User: The target is a RelE/StbE family mRNA interferase toxin from a type II toxin-antitoxin system of Lactobacillaceae, and the binder is a nanobody.

Target sequence: MYNIKTTKLFDKRFANLGKYFLLSNDEIKEATEAIKYSIVELQQNGVLPDEYDDHVLEDEPWTGFNEYHVLDDLLVIYYRVDKKKNLRFTTITTHRELRKGNLD

Starting nanobody: QVQLQESGGGLVQAGGSLRLSCAASERDPNLNVAGWFRQAPGREREFLAQINLLLGTTYYAESVKDRTTISRDNAKNTVYLEMNNLNADDTGIYFCAASTGLNPDSIDDYDYWGQGTQVTVSS

The two are predicted to dock like this:
Amino acid sequence: MYNIKTTKLFDKRFANLGKYFLLSNDEIKEATEAIKYSIVELQQNGVLPDEYDDHVLEDEPWTGFNEYHVLDDLLVIYYRVDKKKNLRFTTITTHRELRKGNLD
Amino acid sequence: QVQLQESGGGLVQAGGSLRLSCAASERDPNLNVAGWFRQAPGREREFLAQINLLLGTTYYAESVKDRTTISRDNAKNTVYLEMNNLNADDTGIYFCAASTGLNPDSIDDYDYWGQGTQVTVSS
Repeated sequence: MYNIKTTKLFDKRFANLGKYFLLSNDEIKEATEAIKYSIVELQQNGVLPDEYDDHVLEDEPWTGFNEYHVLDDLLVIYYRVDKKKNLRFTTITTHRELRKGNLD
Repeated sequence: QVQLQESGGGLVQAGGSLRLSCAASERDPNLNVAGWFRQAPGREREFLAQINLLLGTTYYAESVKDRTTISRDNAKNTVYLEMNNLNADDTGIYFCAASTGLNPDSIDDYDYWGQGTQVTVSS
């Protein structure tokens, strides 16, 4: 089992996807379920199915963070604390916001 | 809107146990953490325990962790608090609360609150 922790920014965005992102009601439901499923999968297995395209970012300022897709341009950013199996969920974001280097 | 209702309070003998229930009026998929707090007369509301409804993980206040258990029954939309070896300092109003966050770490992170149930520990 992996230990999951989330930031206040992650929690706020997760609870208010429609406020932060341009999403239809159906997309909000799809993203919510995909995020919940992915967190449970990471807690239990430490890996995601291939369709999430979970990978480690190599560019500053996000070098070493993991990114995966829950919609085409809706991303979850998390990082791993070493071999302690602790995963910290940093934010939900878009490619545009991520390229700007800001988290809020 | 989800409403939280505590039950199971009342008069308890010192050294005894309590078991409180917190029932939600409906299932709300946006509520991700449930917690228990208490308030003694003239004191601030104090955190006791929380449970993540998605992940099943629990967290306890250090002062009560060795005699307290939080649990859930998802089929009943109900969260429980069990506390053993009660003493007079455990007298107060016990509140159930819920958060839309996945990892609340302060009282301000809890968005929904029950009305509270009185627990009185007699010596």

How does this design sit on the toxin?

Model: All structures and effects described here come from computational predictions of the interface, with nothing measured. Numbering is sequential along each chain, rather than by an antibody scheme.

The nanobody covers a strand and neighbouring helices. In CDR1, the backbone of Pro29 hydrogen-bonds to target Lys36. In CDR2, Leu54 lies against target Lys36 and Val40, while Leu55 touches Ile4 and Gln43 and makes a backbone hydrogen bond to the latter. In CDR3, Leu102 rests on target Thr6, Phe10 and Phe14. The backbones of Leu102 and Asn103 bond to target Asp11, and Asp105 and Asp109 form salt bridges with target Lys8.

User: What does the mutation L54Q do in CDR2?

Model: It is expected to reduce affinity sharply. Leu54 covers target Val40 and Lys36, whose long side chain is largely hydrocarbon. Polar glutamine probably suits that surface poorly, and the candidate has no reliable predicted placement.

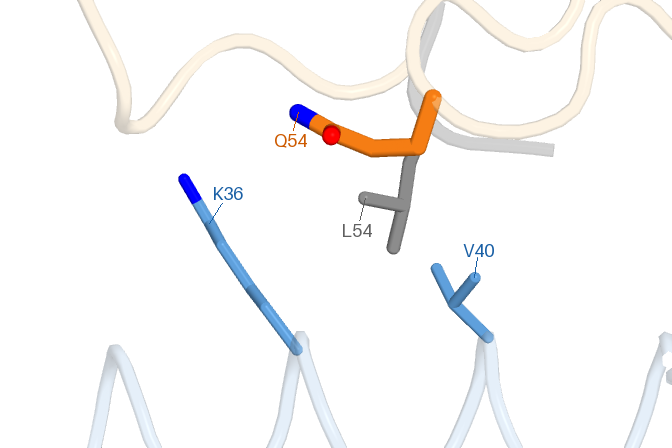
L54Q is overlaid on the earlier design's pose near target Lys36 and Val40, with the old side chain gray, the new one orange and target residues blue. These views use one predicted model apiece and draw its polar contacts as dashes; the discussion ignores those that don't recur across predictions.

User: What about N103H with D109W, both in CDR3?

Model: A large reduction in affinity is predicted, with no dependable binding arrangement. Tryptophan cannot replace the salt bridge from Asp109 to target Lys8, and histidine puts a ring where the backbone bonds to target Asp11. Either could be responsible.

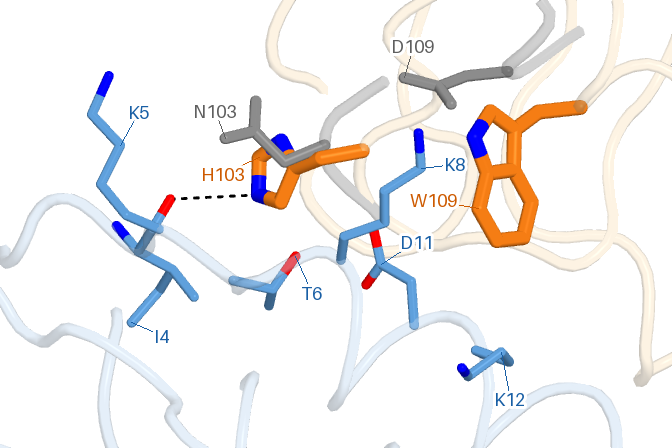
N103H and D109W are shown with target Thr6, Lys8, Asp11 and nearby residues.

User: And D109W alone?

Model: This too is expected to reduce affinity greatly, so the damage does not require His103. The pose is again uncertain. Lost charge pairing with target Lys8 is a plausible cause, though the added bulk may also matter.

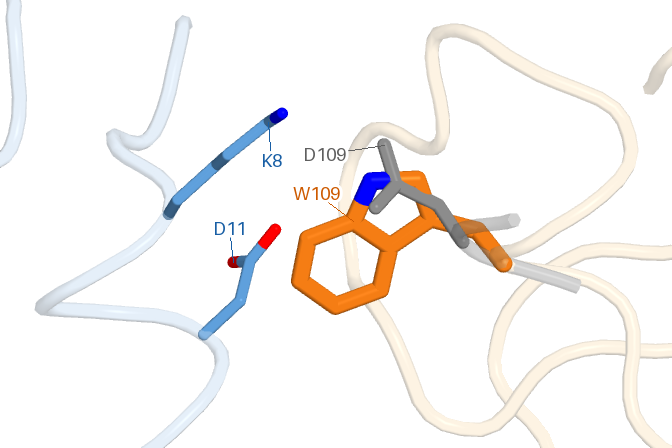
D109W is shown with target Lys8 and Asp11.

User: How does L55T fare together with G101Q in CDR3?

Model: Predicted affinity falls steeply, and no convincing complex emerges. Threonine offers less nonpolar surface than Leu55 to target Ile4 and Gln43, while glutamine adds a side chain where Gly101 only grazes target Asp11. This candidate cannot separate those effects.

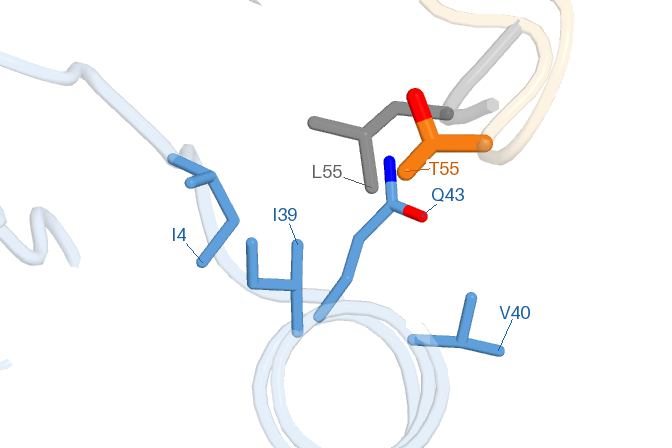
L55T is shown with target Ile4, Ile39, Val40 and Gln43.

User: Suppose L55N is paired with P29R in CDR1?

Model: That pair is expected to reduce affinity substantially. Asparagine places an amide by hydrophobic target Ile4, and arginine brings positive charge near target Lys36, which bonds to the Pro29 backbone. Both look unfavorable, but the placement is too uncertain to show what happens.

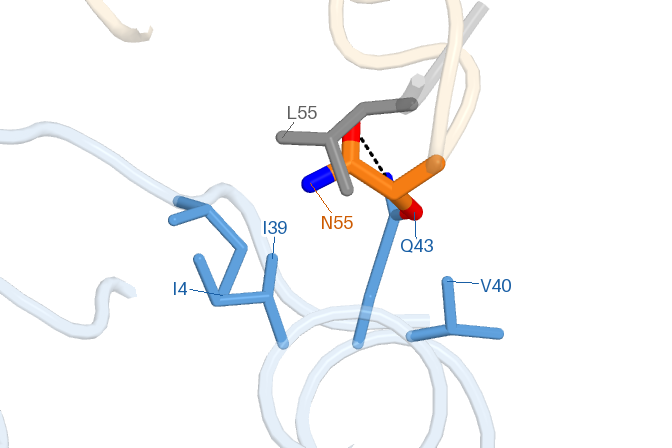
L55N is shown with target Ile4, Ile39, Val40 and Gln43.

User: What happens with L54W and G101R?

Model: Expected affinity is about unchanged, so the parent sequence stays. Trp54 keeps the contact with target Lys36 and trades Val40 for Phe14 and Ile39. Arg101 finds no consistent partner. Binder Leu102 loses its contact with target Thr6, and both Leu102 and Asn103 lose their backbone bonds to Asp11, while Asn103 makes new hydrogen bonds to Thr6 and Asp11. The gains and losses may roughly cancel.

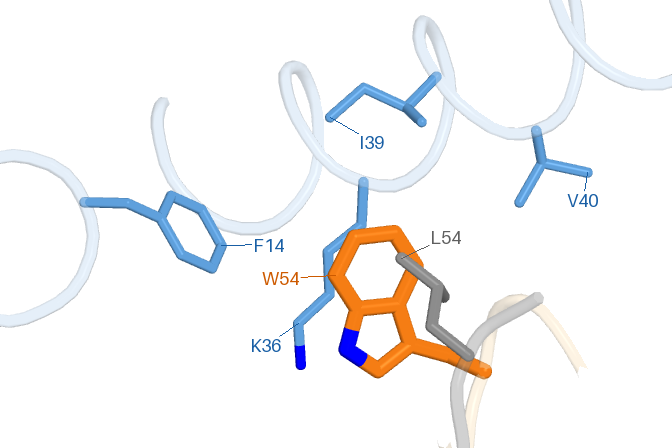
L54W is shown with target Phe14, Lys36, Ile39 and Val40.

User: What does L55P do?

Model: It is expected to reduce affinity severely. Proline lacks leucine's reach toward target Ile4 and may distort the backbone that bonds to target Gln43. With no trustworthy pose, both explanations remain inferences.

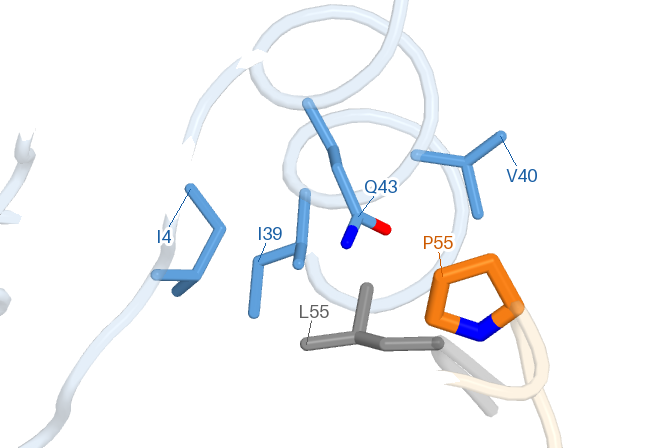
L55P is shown with target Ile4, Ile39, Val40 and Gln43.

User: And N32A, in CDR1?

Model: The prediction is a large reduction in affinity, without a settled pose. Asn32 only brushes target Phe14 and Lys36, so its contacts do not explain this. It may help shape the nanobody's loops.

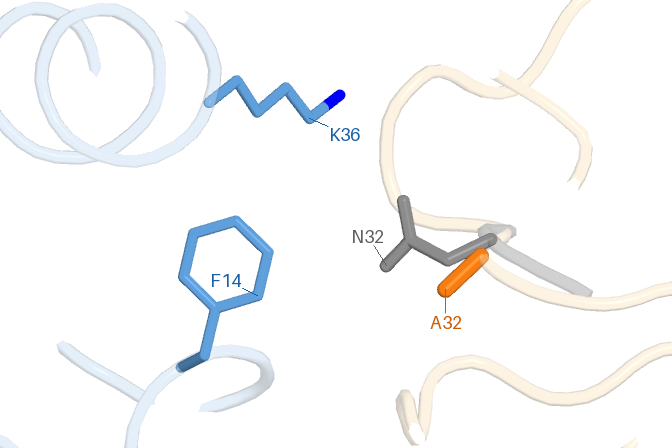
N32A is overlaid on the earlier design's pose near target Phe14 and Lys36.

User: How about N32V with L55H?

Model: Together they are expected to reduce affinity strongly, and the nanobody cannot be placed reliably. Valine removes the hydrogen-bonding amide of Asn32, and histidine presents a polar ring where Leu55 meets target Ile4. Their separate shares are unknown.

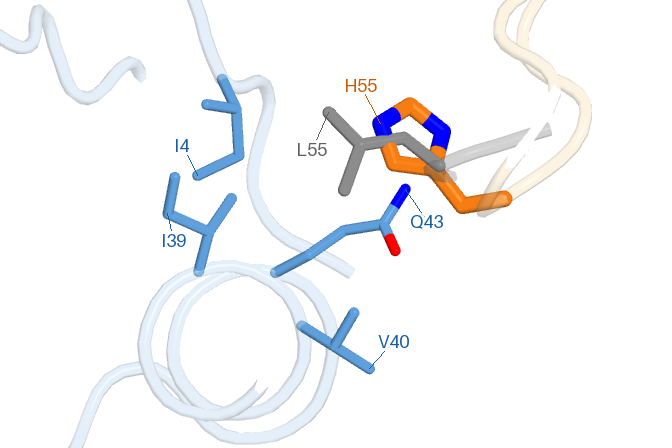
L55H is overlaid on the earlier design's pose near target Ile4, Ile39, Val40 and Gln43.

User: What does L54W do by itself?

Model: It is expected to reduce affinity, and its pose is doubtful. Tryptophan may fit less readily than leucine over target Lys36 and Val40. The earlier pairing suggests that Arg101 compensates, though it has no stable target contact to explain how.

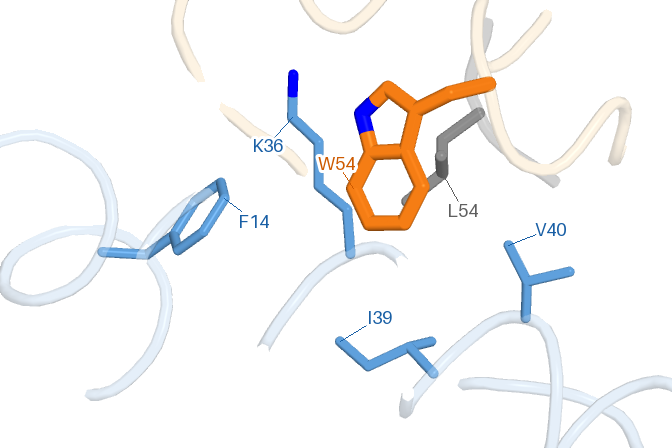
L54W is shown on its own with target Phe14, Lys36, Ile39 and Val40.

User: What about T100V in CDR3?

Model: This mutation is expected to enhance affinity, and it joins the parent sequence. Thr100 hardly reaches target Ala15, whereas Val100 sits against it. Swapping a hydroxyl for a methyl preserves the shape and probably gives the alanine a better nonpolar partner.

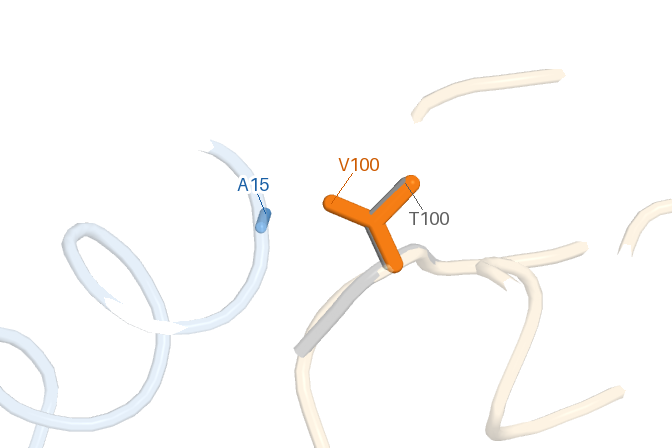
T100V is shown with target Ala15.

User: On that parent sequence, what do L55I and T57R do in CDR2?

Model: Affinity is predicted to drop sharply, with no credible pose. Isoleucine remains hydrophobic but branches closer to the backbone, which could spoil the fit against target Ile4 and Gln43. Arginine adds bulk and charge where Thr57 just skims Gln43, so isoleucine cannot be singled out.

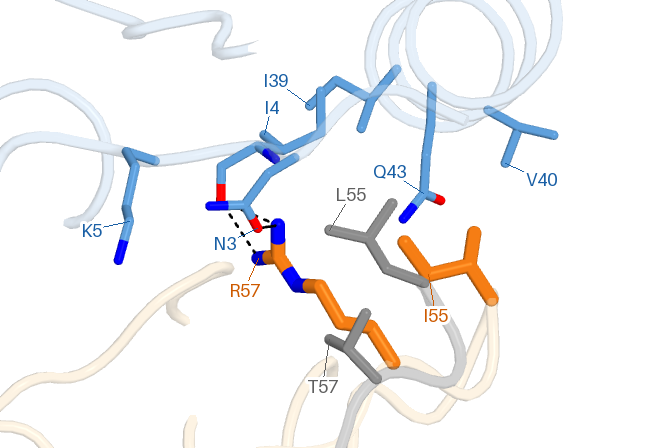
L55I and T57R are shown with target Ile4, Gln43 and nearby residues.

User: And N32D with V100D?

Model: A major reduction in affinity is expected. Asp100 puts a charge where valine meets target Ala15, and Asp32 puts another near target Phe14 and Lys36. Burying either could be costly, but no reliable structure is available to show it.

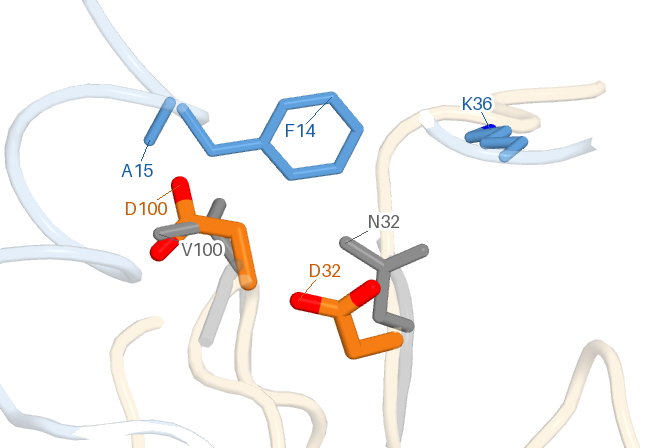
N32D and V100D are overlaid on the earlier design's pose near target Phe14, Ala15 and Lys36.

User: What if L55T is the only mutation to the parent sequence?

Model: It is expected to reduce affinity greatly, even without Gln101. The placement is uncertain, but short, polar threonine probably cannot cover target Ile4 and Gln43 as leucine does.

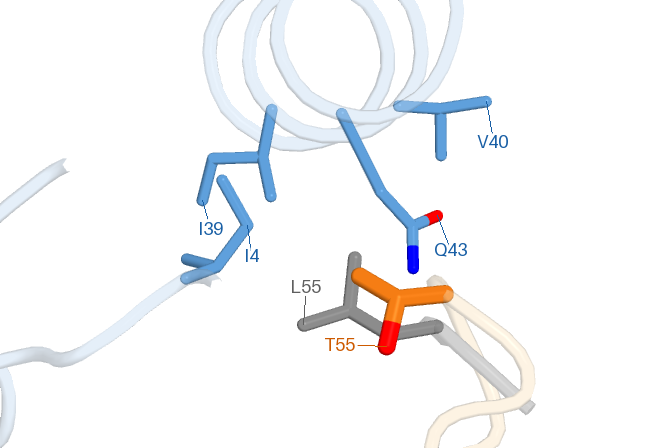
L55T is shown on its own with target Ile4, Ile39, Val40 and Gln43.

User: How does L102V fare in CDR3?

Model: Expected affinity is much reduced, and the pose becomes unreliable. Leu102 spans target Thr6, Phe10 and Phe14. Valine is also nonpolar but one carbon shorter, which suggests that reach and shape matter here.

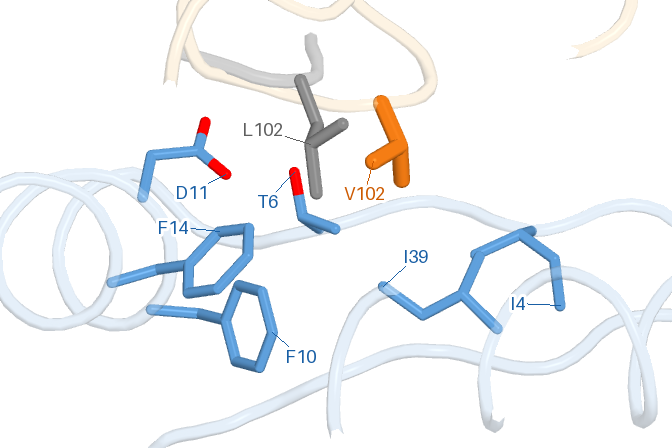
L102V is shown with target Thr6, Phe10, Phe14 and nearby residues.

User: What about N103S next door?

Model: It is expected to enhance affinity greatly and is carried forward. Like Asn103, Ser103 makes a backbone bond to target Asp11. It also nestles against target Thr6, hydrogen-bonding to both its side chain and its backbone, so a small hydroxyl-bearing residue seems well suited to this strand. Elsewhere, binder Leu55 gains contacts with target Ile39 and Val40, while Leu102 loses Phe10.

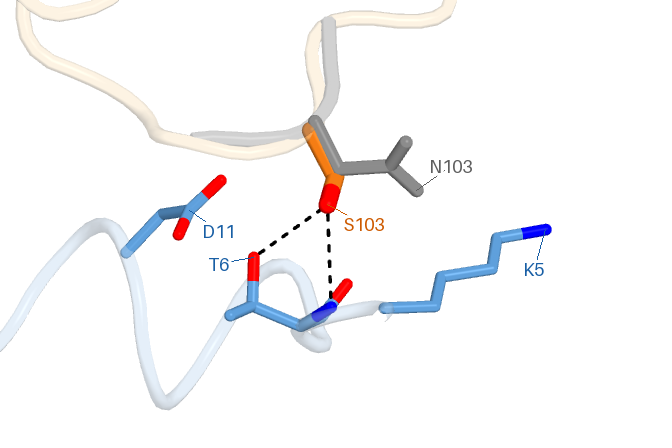
N103S is shown with target Lys5, Thr6 and Asp11.

User: With Ser103 in place, what do N32Y and L55Q do?

Model: They are expected to reduce affinity. Tyr32 makes fuller contact than asparagine with target Phe14 and Lys36. Gln55 retains target Ile39 and Gln43, including the backbone bond, but gives up Ile4 and Val40. Binder Leu54 gains Ile39 and Leu102 regains Phe10, while Pro29 loses its bond to Lys36. The losses apparently outweigh the gains, though neither mutation is isolated.

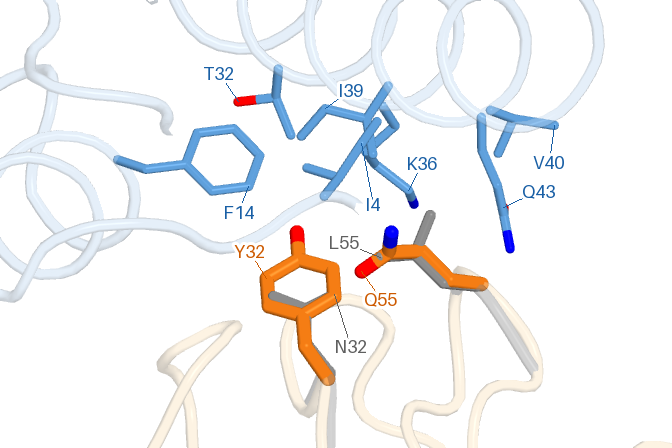
N32Y and L55Q are shown with target Ile4, Phe14, Lys36, Gln43 and nearby residues.

User: What does G101P do?

Model: The predictions have it reducing affinity. Pro101 presses against target Asp11, which glycine scarcely touches, but binder Val100 loses its contact with target Ala15. Proline's constrained backbone may pull its neighbour out of position.

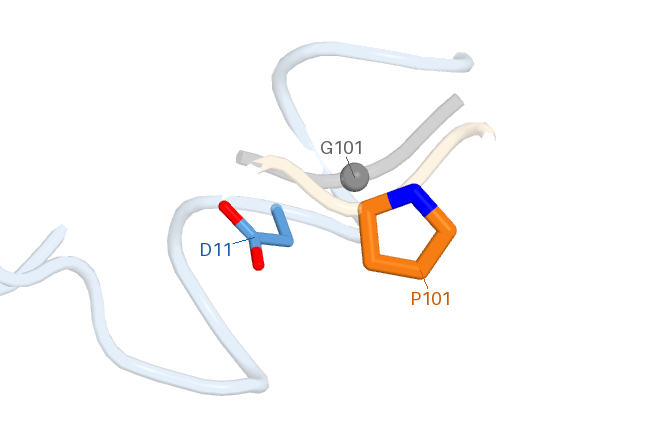
G101P is shown with target Asp11.

User: And P29D with G101F?

Model: This candidate is expected to enhance affinity and becomes the parent sequence. Phe101 extends glycine's glancing contact with target Asp11 across Lys8, Asp11 and Lys12, plausibly resting its ring on their hydrocarbon portions. Asp29 keeps the backbone bond to target Lys36, and its charge may complement that lysine, although no salt bridge appears. Neither mutation can be credited alone.

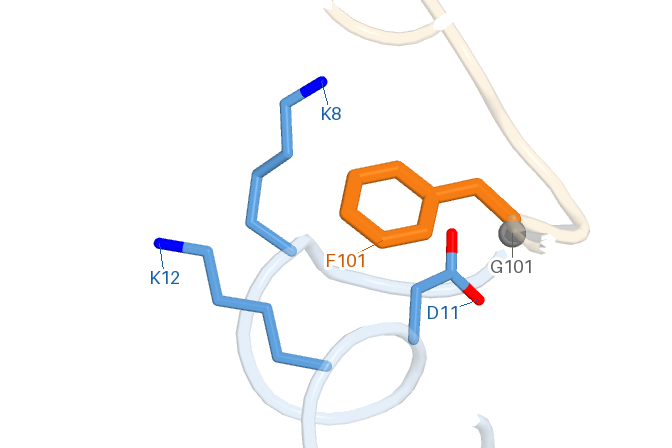
G101F is shown with target Lys8, Asp11 and Lys12.

User: Which design is best overall?

Model: The one carrying P29D, T100V, G101F and N103S. Its interface is confidently modelled, and its expected affinity is far above that of the starting design.

Final nanobody: QVQLQESGGGLVQAGGSLRLSCAASERDDNLNVAGWFRQAPGREREFLAQINLLLGTTYYAESVKDRTTISRDNAKNTVYLEMNNLNADDTGIYFCAASVFLSPDSIDDYDYWGQGTQVTVSS

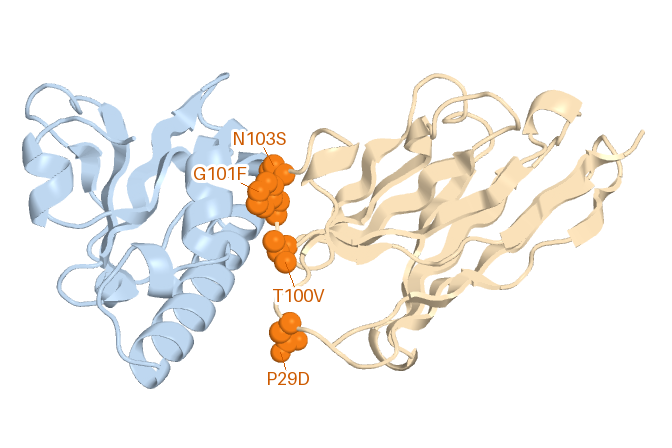
The whole final complex shows the target in pale blue, the binder in pale orange and the side chains that differ from the start as orange spheres.

User: What does this target want from a binder?

Model: The predictions favor nonpolar side chains of the right shape: binder Leu54 over target Lys36 and Val40, Leu55 against Ile4, Ile39 and Gln43, Leu102 on Thr6 and Phe14, and Val100 beside Ala15. They also favor a small hydrogen-bonding residue, Ser103, at target Thr6. The acidic Asp109 is worth keeping opposite target Lys8, and probably Asp105 too, though it is never varied. Phe101 and Asp29 are supported as a pair, and backbone bonds to target Asp11, Lys36 and Gln43 complete the interface.

The predictions argue against shortening Leu55 or Leu102, putting glutamine at 54 or proline at 55 or 101, and trading Asp109 for a bulky aromatic. Tryptophan at 54 offers no predicted gain, and every candidate replacing Leu55 or Asn32 is expected to bind more weakly, even though Asn32 has so little contact with the target.